User: What surface of the target does this binder cover? The target is a DUF5069 domain-containing protein from Nitrospirota, and the binder is a 64-residue minibinder.

Target sequence: MAETARSLKLPRPQDQLAGCAWLPRFAEKARRFLDQQLPFIYRAAFGSRLGIDGAFLRHFSLTIDQFLAAVRRSVDDAALAKWFLAHPTVTSERIAEWNRRAALLGTKGHPGYLTRHLLKWVFYPKSVVTPVNSLFEAIEQDER

Starting binder: MYDDPKEAMRAIMKNLSEKNRRRVLRVLAKEAGLDPDQPVTDENIERVIESVSDETLAEFGFLR

The predicted pose of the binder on its target:
Amino acid sequence: MAETARSLKLPRPQDQLAGCAWLPRFAEKARRFLDQQLPFIYRAAFGSRLGIDGAFLRHFSLTIDQFLAAVRRSVDDAALAKWFLAHPTVTSERIAEWNRRAALLGTKGHPGYLTRHLLKWVFYPKSVVTPVNSLFEAIEQDER
Amino acid sequence: MYDDPKEAMRAIMKNLSEKNRRRVLRVLAKEAGLDPDQPVTDENIERVIESVSDETLAEFGFLR
Repeated sequence: MAETARSLKLPRPQDQLAGCAWLPRFAEKARRFLDQQLPFIYRAAFGSRLGIDGAFLRHFSLTIDQFLAAVRRSVDDAALAKWFLAHPTVTSERIAEWNRRAALLGTKGHPGYLTRHLLKWVFYPKSVVTPVNSLFEAIEQDER
Repeated sequence: MYDDPKEAMRAIMKNLSEKNRRRVLRVLAKEAGLDPDQPVTDENIERVIESVSDETLAEFGFLR
């Protein structure tokens, strides 16, 4: 069983920092990555240009190196949120659009559907006993 | 962290149980137009990973 991954308590995908979904989760994954405490299944996807982390970064015109540097120097989430909001590309409109698009990941017709629909038994085994319709729901259910 | 999504997928496949490797290989091979029931071997896994589209590779970046 992937017990190491289930013992890790991360913010939920929909949890918000600075009003932005994914951000508190991405920050905590980054902290654990920098401390060499991120389990393999999270580490393999961490910062991937083809994944949610990469989509987040591109949406706000940020790089993984900028994000890691900011996380490294931020004493807490409040400091990270100040850094995030200081970027001209990070506007309330862009945050709202991200929140809308990210919530649709894994739904039919949106990116991530293949993984959720065909491979949830492999990657989200604890979610199979509960109806889930998005990647955010599948991840949250699997991590309970 | 992997710069190359194909390297990430190789690492994911190696970390799966044999049952789950079979499940993933079947899906990926079908998406690549290859035999979904081929034996689960390192050679076949590599061939399928090299054959899948970027769209299919992106699906594994959404894991966590």

Expert: It covers a largely hydrophobic surface formed by the target's F40 to I52 and P111 to Y124, with charged R25, K29 and D142 beside the binder's C-terminus. All structures and binding effects here come from computational prediction rather than laboratory measurement.

User: What would you expect N15V+F62Q+L63W to do to binding strength, if anything?

Expert: Probably weaken it. Binder residue 62, in the C-terminal tail, leaves a pocket lined by the target's G51, I52 and L135, where polar glutamine is presumably less suitable. W63 trades target F123 for T115 and Y124, while V15 stays on target F40. No single substitution can be blamed.

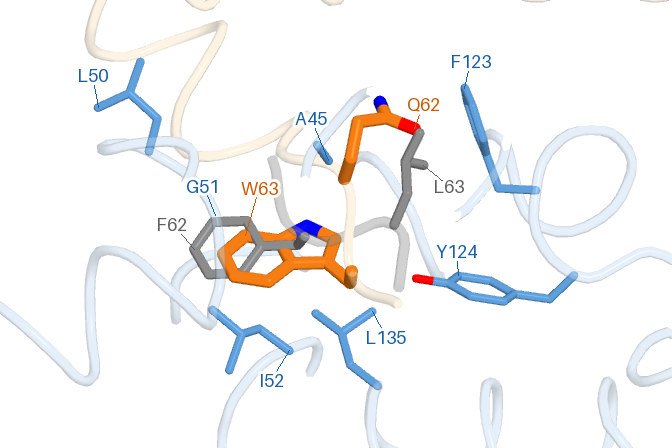
F62Q and L63W near target I52, F123 and Y124, with old side chains gray, new ones orange and target residues blue. Dashes in these pictures mark polar contacts in a single prediction; the text follows the consensus of the predictions, so the two can differ.

User: Does A8T+F62Y+R64V weaken binding?

Expert: No, predicted binding looks unaffected. The binder's terminal V64 loses arginine's salt bridge to target D142, and Y62 moves from the pocket to target L50, T115 and F123. T8, in helix 1, also reaches that L50. Gains may offset losses.

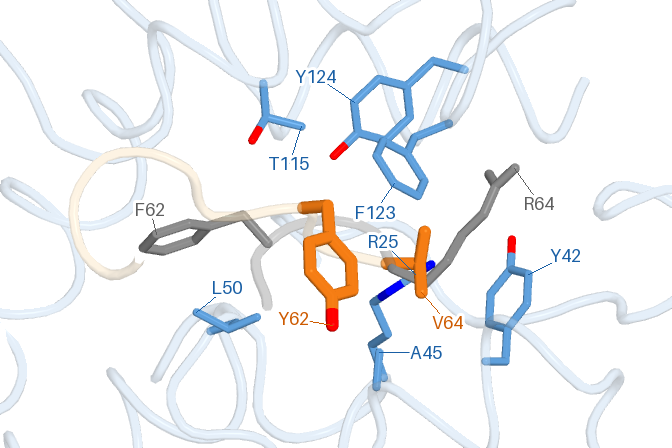
F62Y and R64V among target R25, Y42, L50 and F123.

User: Is N15L a gain-of-affinity substitution?

Expert: No, it reduces predicted affinity. Leucine in the binder's helix 1 lies against target F40, as asparagine does, while binder E59 loses a hydrogen bond to target L114's backbone. Extra hydrophobicity alone seems not to help here.

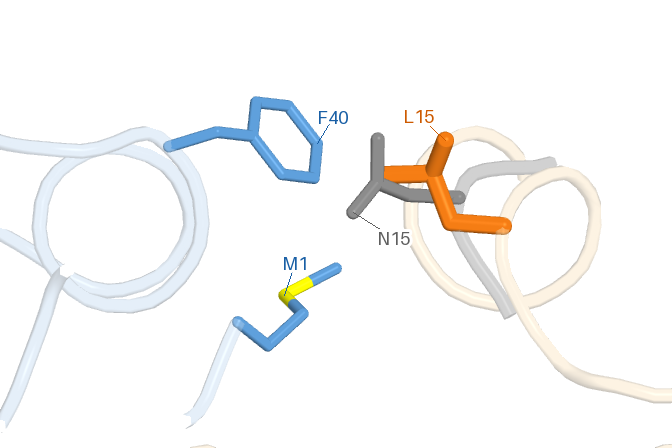
N15L beside target M1 and F40.

User: Does the N15H variant bind less well than the best design so far?

Expert: No, it is predicted to bind better, so N15H is carried forward. The partner is still target F40, so the contacts alone don't explain the gain. Histidine's flat, polar ring may suit that aromatic neighbor better than asparagine, leucine or valine does.

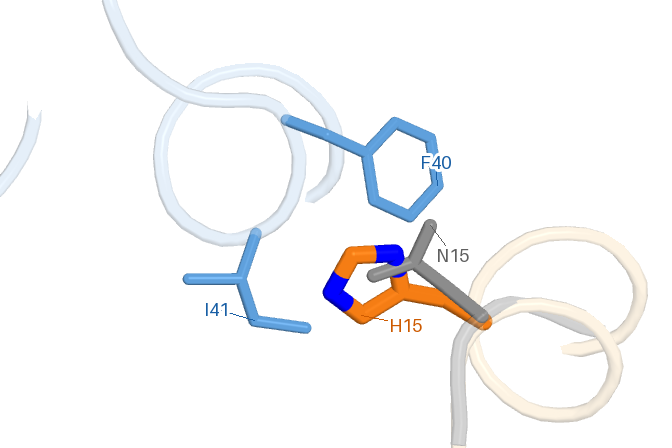
N15H beside target F40 and I41.

User: Is this binder improved by Y2F?

Expert: It appears not; predicted binding is unchanged, and Y2 stays. Either ring rests on target A44 from the binder's N-terminal loop, suggesting the hydroxyl contributes little.

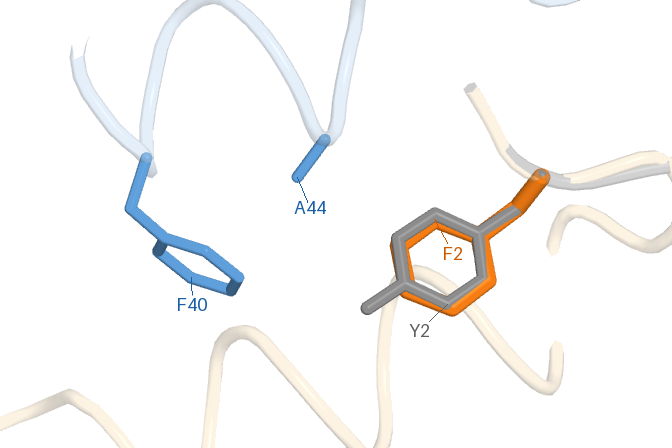
Y2F near target F40 and A44.

User: Is P5L+L16V+E59P a stronger or weaker binder than the best design so far?

Expert: Much weaker in the prediction, with no reliable placement on the target. Beforehand, binder P5 touches target R49 and L50, L16 touches V122, and E59 hydrogen-bonds to the target backbone from G112 to L114. Proline cannot make those side-chain bonds and may distort helix 4, though its share of the loss is unknown.

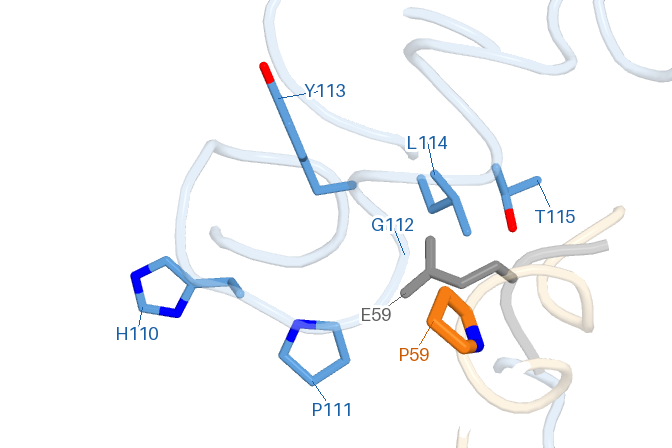
E59P beside the target stretch from H110 to T115.

User: What would you expect from A8F+E59D+F62M?

Expert: Probably much stronger binding, and this becomes the best design so far. Binder A8 only grazes target A44, whereas F8 covers A44, A45 and L50. The shorter D59 hydrogen-bonds to the backbone of target G112, L114 and T115, and to the T115 side chain. F62 touches only target G51 in the N15H design, while flexible M62 also reaches I52, G112 and L135. Each could help, but their contributions aren't separated.

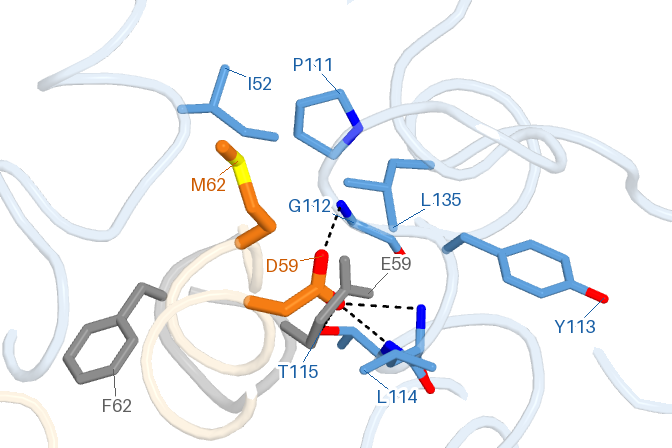
F62M and E59D near target I52, G112, T115 and L135.

User: Does I49V+F60L+R64K weaken binding?

Expert: Yes, greatly, according to the prediction. Binder position 49, in helix 3, has no lasting target contact either way. L60, in helix 4, keeps target L114 and L119 but no longer nestles against T115. K64 retains the salt bridge to target D142 but loses E143 and I139, perhaps because lysine lacks arginine's broad charged tip.

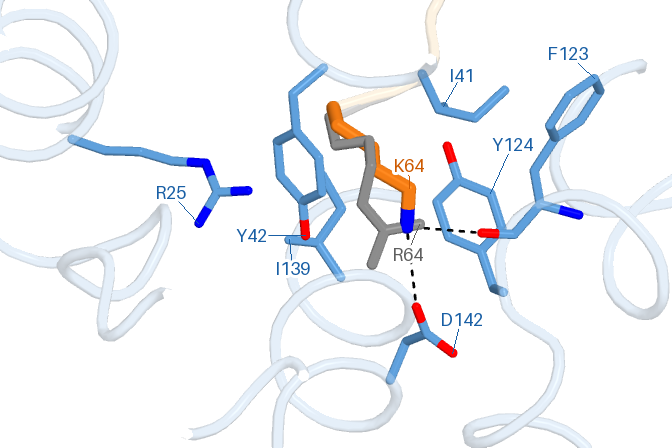
R64K among target R25, Y42, I139 and D142.

User: Is M1G a gain-of-affinity substitution?

Expert: No, predicted affinity is unchanged, so methionine stays. Glycine gives up packing against target F46, G47 and S48, but keeps the backbone hydrogen bond to R43 and adds one to F46. The backbone may matter more than the side chain at this binder terminus.

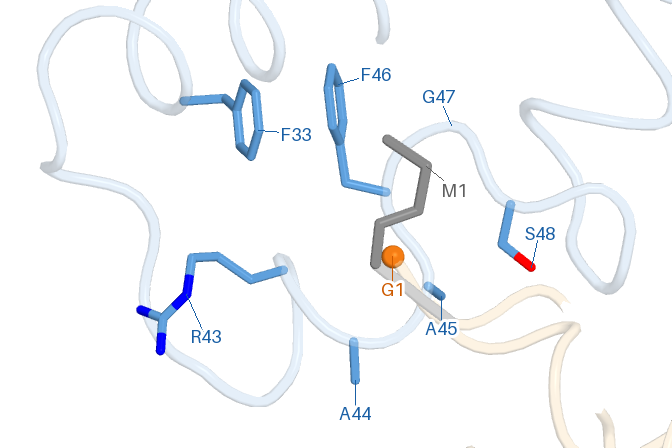
M1G beside target R43, F46, G47 and S48.

User: Does I12V+F60L+R64K bind less well than the best design so far?

Expert: Yes, far less well in the model. Binder V12, in helix 1, still touches target F123, and L60 keeps phenylalanine's partners, though both are smaller. K64 again loses target E143 and I139. The recurrence of F60L+R64K casts suspicion on that pair.

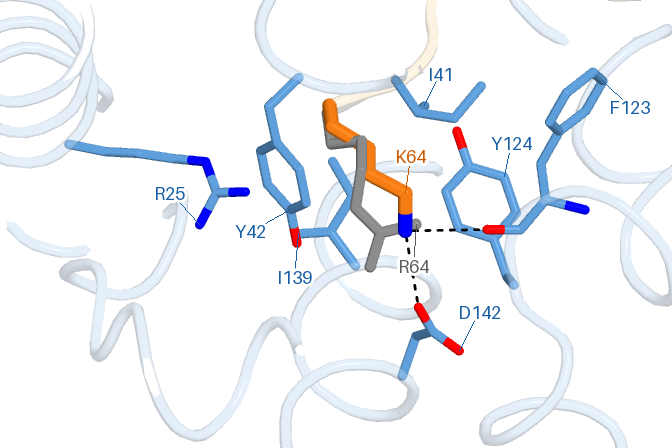
R64K near target Y42, F123, I139 and D142.

User: Is the binder improved by F60L alone?

Expert: It appears not; predicted binding worsens. Leucine touches the same target residues, L114, T115 and L119, but probably fills the space against that helix less fully than phenylalanine. The drop is smaller than in the combinations containing it, suggesting their other substitutions also cost something.

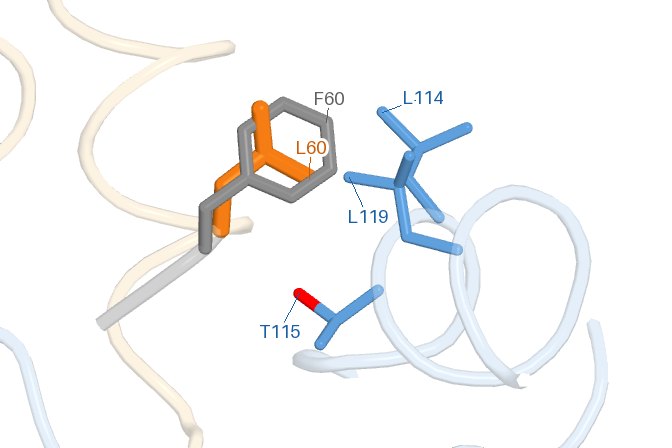
F60L against target L114, T115 and L119.

User: Is I12V+N20L+F60M a stronger or weaker binder than the best design so far?

Expert: Far weaker, by prediction. Binder M60 keeps packing on target L119 but not on L114 or T115. In helix 2, L20 loses asparagine's hydrogen bond to target E3 and shifts from V122 to W121. V12 stays on target F123. Poorer filling at 60 and the lost polar contact could both contribute.

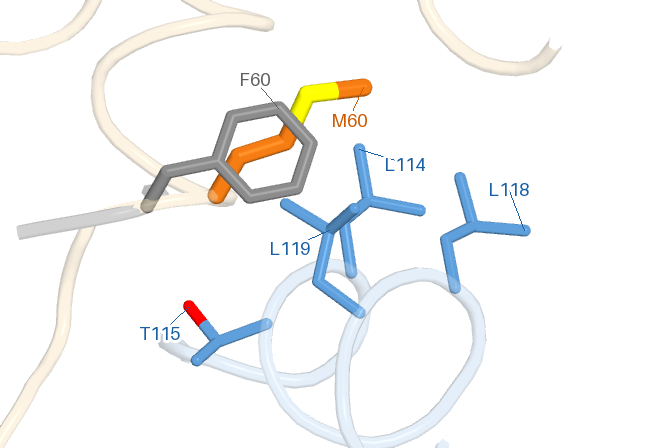
F60M near target L114, T115, L118 and L119.

User: What would you expect M1F+D3L+A11T to do to binding?

Expert: Probably weaken it greatly. Binder D3 hydrogen-bonds to target S48 and R49, whereas leucine merely leans on R49. F1 gains target F33 and I64, but the backbone bonds from binder residues 1 and 2 to target R43 and A44 disappear. T11 stays on target F40. Added hydrophobic contact seems a poor replacement for this polar network.

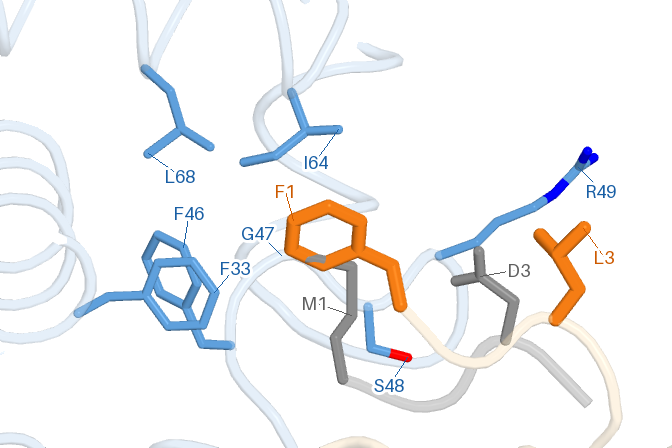
M1F and D3L near target F33, F46, S48 and R49.

User: Does A29S weaken binding?

Expert: No, binding looks unaffected in the prediction, and A29 stays. Neither side chain at this position in the binder's helix 2 makes sustained target contact, which probably explains the tolerance.

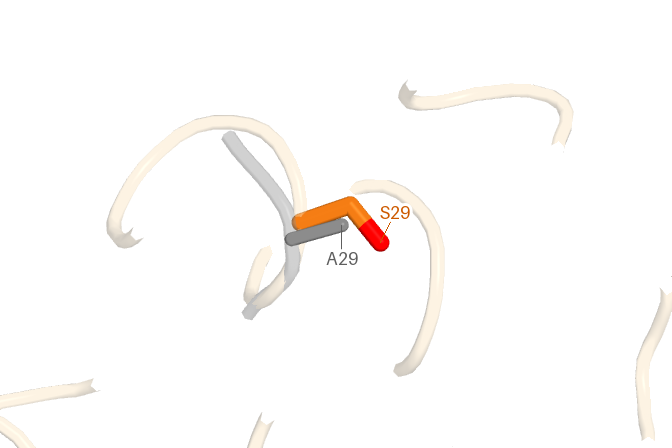
A29S, with no target residue close enough to draw.

User: Does A11K+L16M+F60L give a gain in affinity?

Expert: No, it sharply reduces predicted affinity. Binder K11 still meets target F40, M16 adds F123 to its V122 contact, and L60 keeps its partners, while M62 loses target L135. F60L is unfavorable alone, and a long, charged lysine beside F40 may add to the cost.

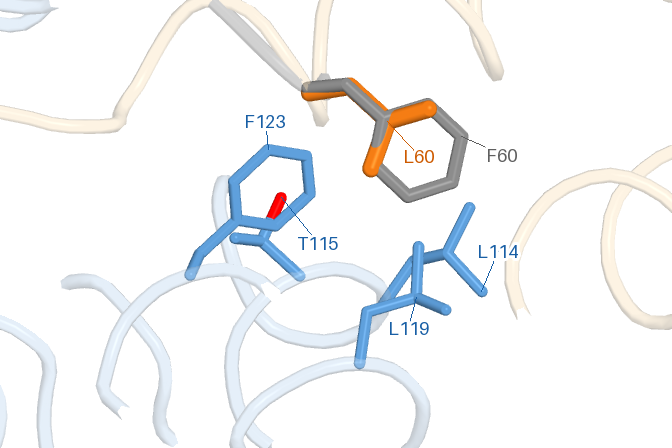
F60L near target L114, T115, L119 and F123.

User: Does A11G+I12L+L16V bind less well than the best design so far?

Expert: Yes, it is predicted to bind much less well. Binder G11 scarcely reaches target F40, and the shorter V16, in the loop after helix 1, loses target V122. L12 stays on target F123. Thinner hydrophobic packing is a plausible cause, and glycine may also destabilize the helix.

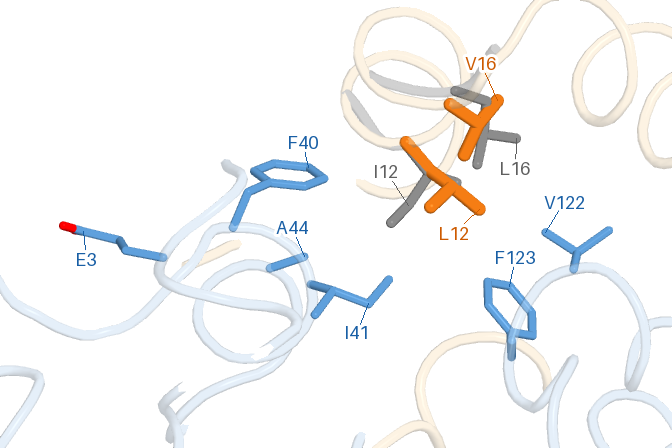
I12L and L16V near target F40, V122 and F123.

User: Is the binder improved by R64Q?

Expert: It appears not; modelled binding worsens. The binder's backbone still hydrogen-bonds to target R25 and K29, but neutral glutamine loses the salt bridges to D142 and E143, the bond to F123's backbone, and packing on I41 and I139. Charge and reach both seem useful.

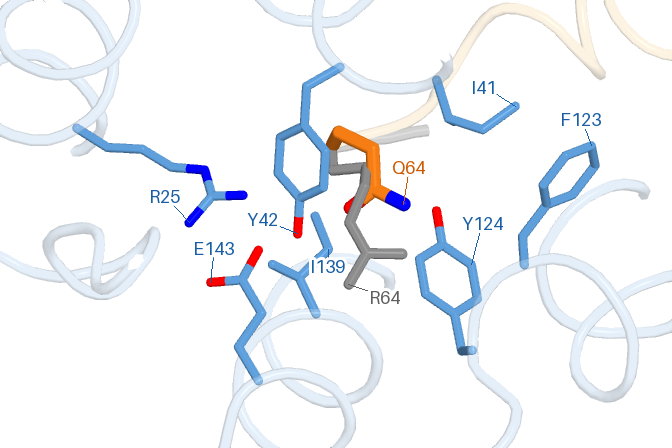
R64Q among target R25, Y42, I139 and E143.

User: Is the R64Y variant stronger or weaker than the best design so far?

Expert: Weaker, in the prediction. Tyrosine keeps the bond to target F123's backbone and lies against I41, Y42, F123 and Y124, yet forms no salt bridge. Aromatic packing apparently cannot replace the charge in this design, although the earlier combination containing R64V loses that charge without a net penalty.

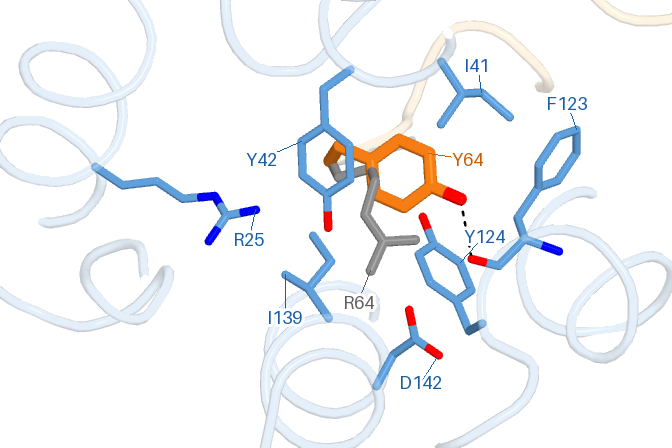
R64Y among target Y42, F123, Y124 and D142.

User: What would you expect E31D+F60Y+M62L to do?

Expert: Probably weaken binding greatly. Binder D31 loses a marginal contact with target L118. Y60 keeps phenylalanine's partners but brings a hydroxyl to a largely nonpolar patch. Branched L62 gains target P111 while losing L135 and the backbone bond to Y124. Either of those two could be costly, but neither is isolated.

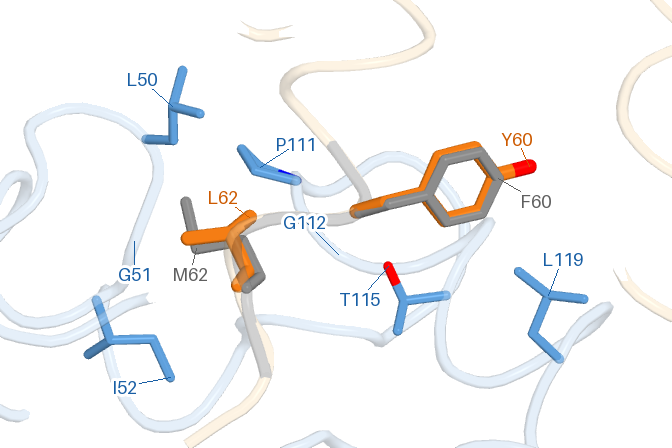
M62L and F60Y near target I52, P111, T115 and L119.

User: Which design is best overall, and what does this target want from a binder?

Expert: The best carries A8F+N15H+E59D+F62M. Its interface is confidently modelled, and it is predicted to bind far better than the starting binder.

Final binder: MYDDPKEFMRAIMKHLSEKNRRRVLRVLAKEAGLDPDQPVTDENIERVIESVSDETLADFGMLR

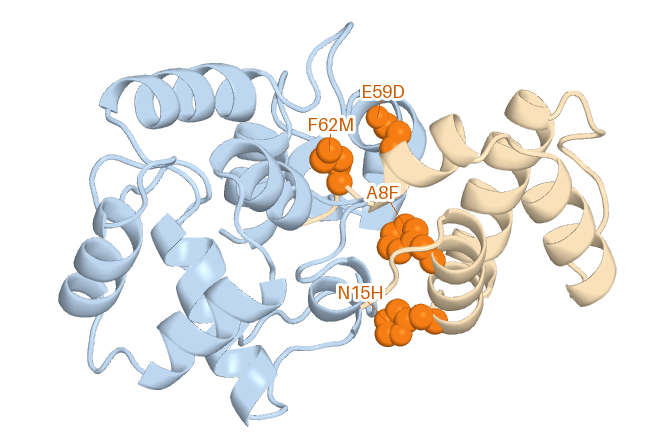
The whole final complex, with the target pale blue, the binder pale orange and side chains that differ from the start as orange spheres.

The predictions favor hydrophobic packing held between polar contacts at the binder's two ends. The clearest preferences, from single substitutions, are histidine at binder position 15 against target F40, phenylalanine at 60 against target L114, T115 and L119, and arginine at 64 reaching target D142 and E143.

They also favor, as a group, an aromatic ring at 8 over target A44, A45 and L50, aspartate at 59 bonding to the backbone around target T115, and flexible methionine at 62 reaching target I52 and L135. Evidence from combinations supports keeping the binder's D3 and N20 for hydrogen bonds, and A11, I12 and L16 for packing on target F40, F123 and V122.

Glycine at binder position 1, phenylalanine at 2 and serine at 29 appear tolerated. The predictions argue against leucine at 15 or 60 and glutamine or tyrosine at 64, and, less directly, against proline at 59, valine at 16 and trading N-terminal hydrogen bonds for hydrophobic bulk.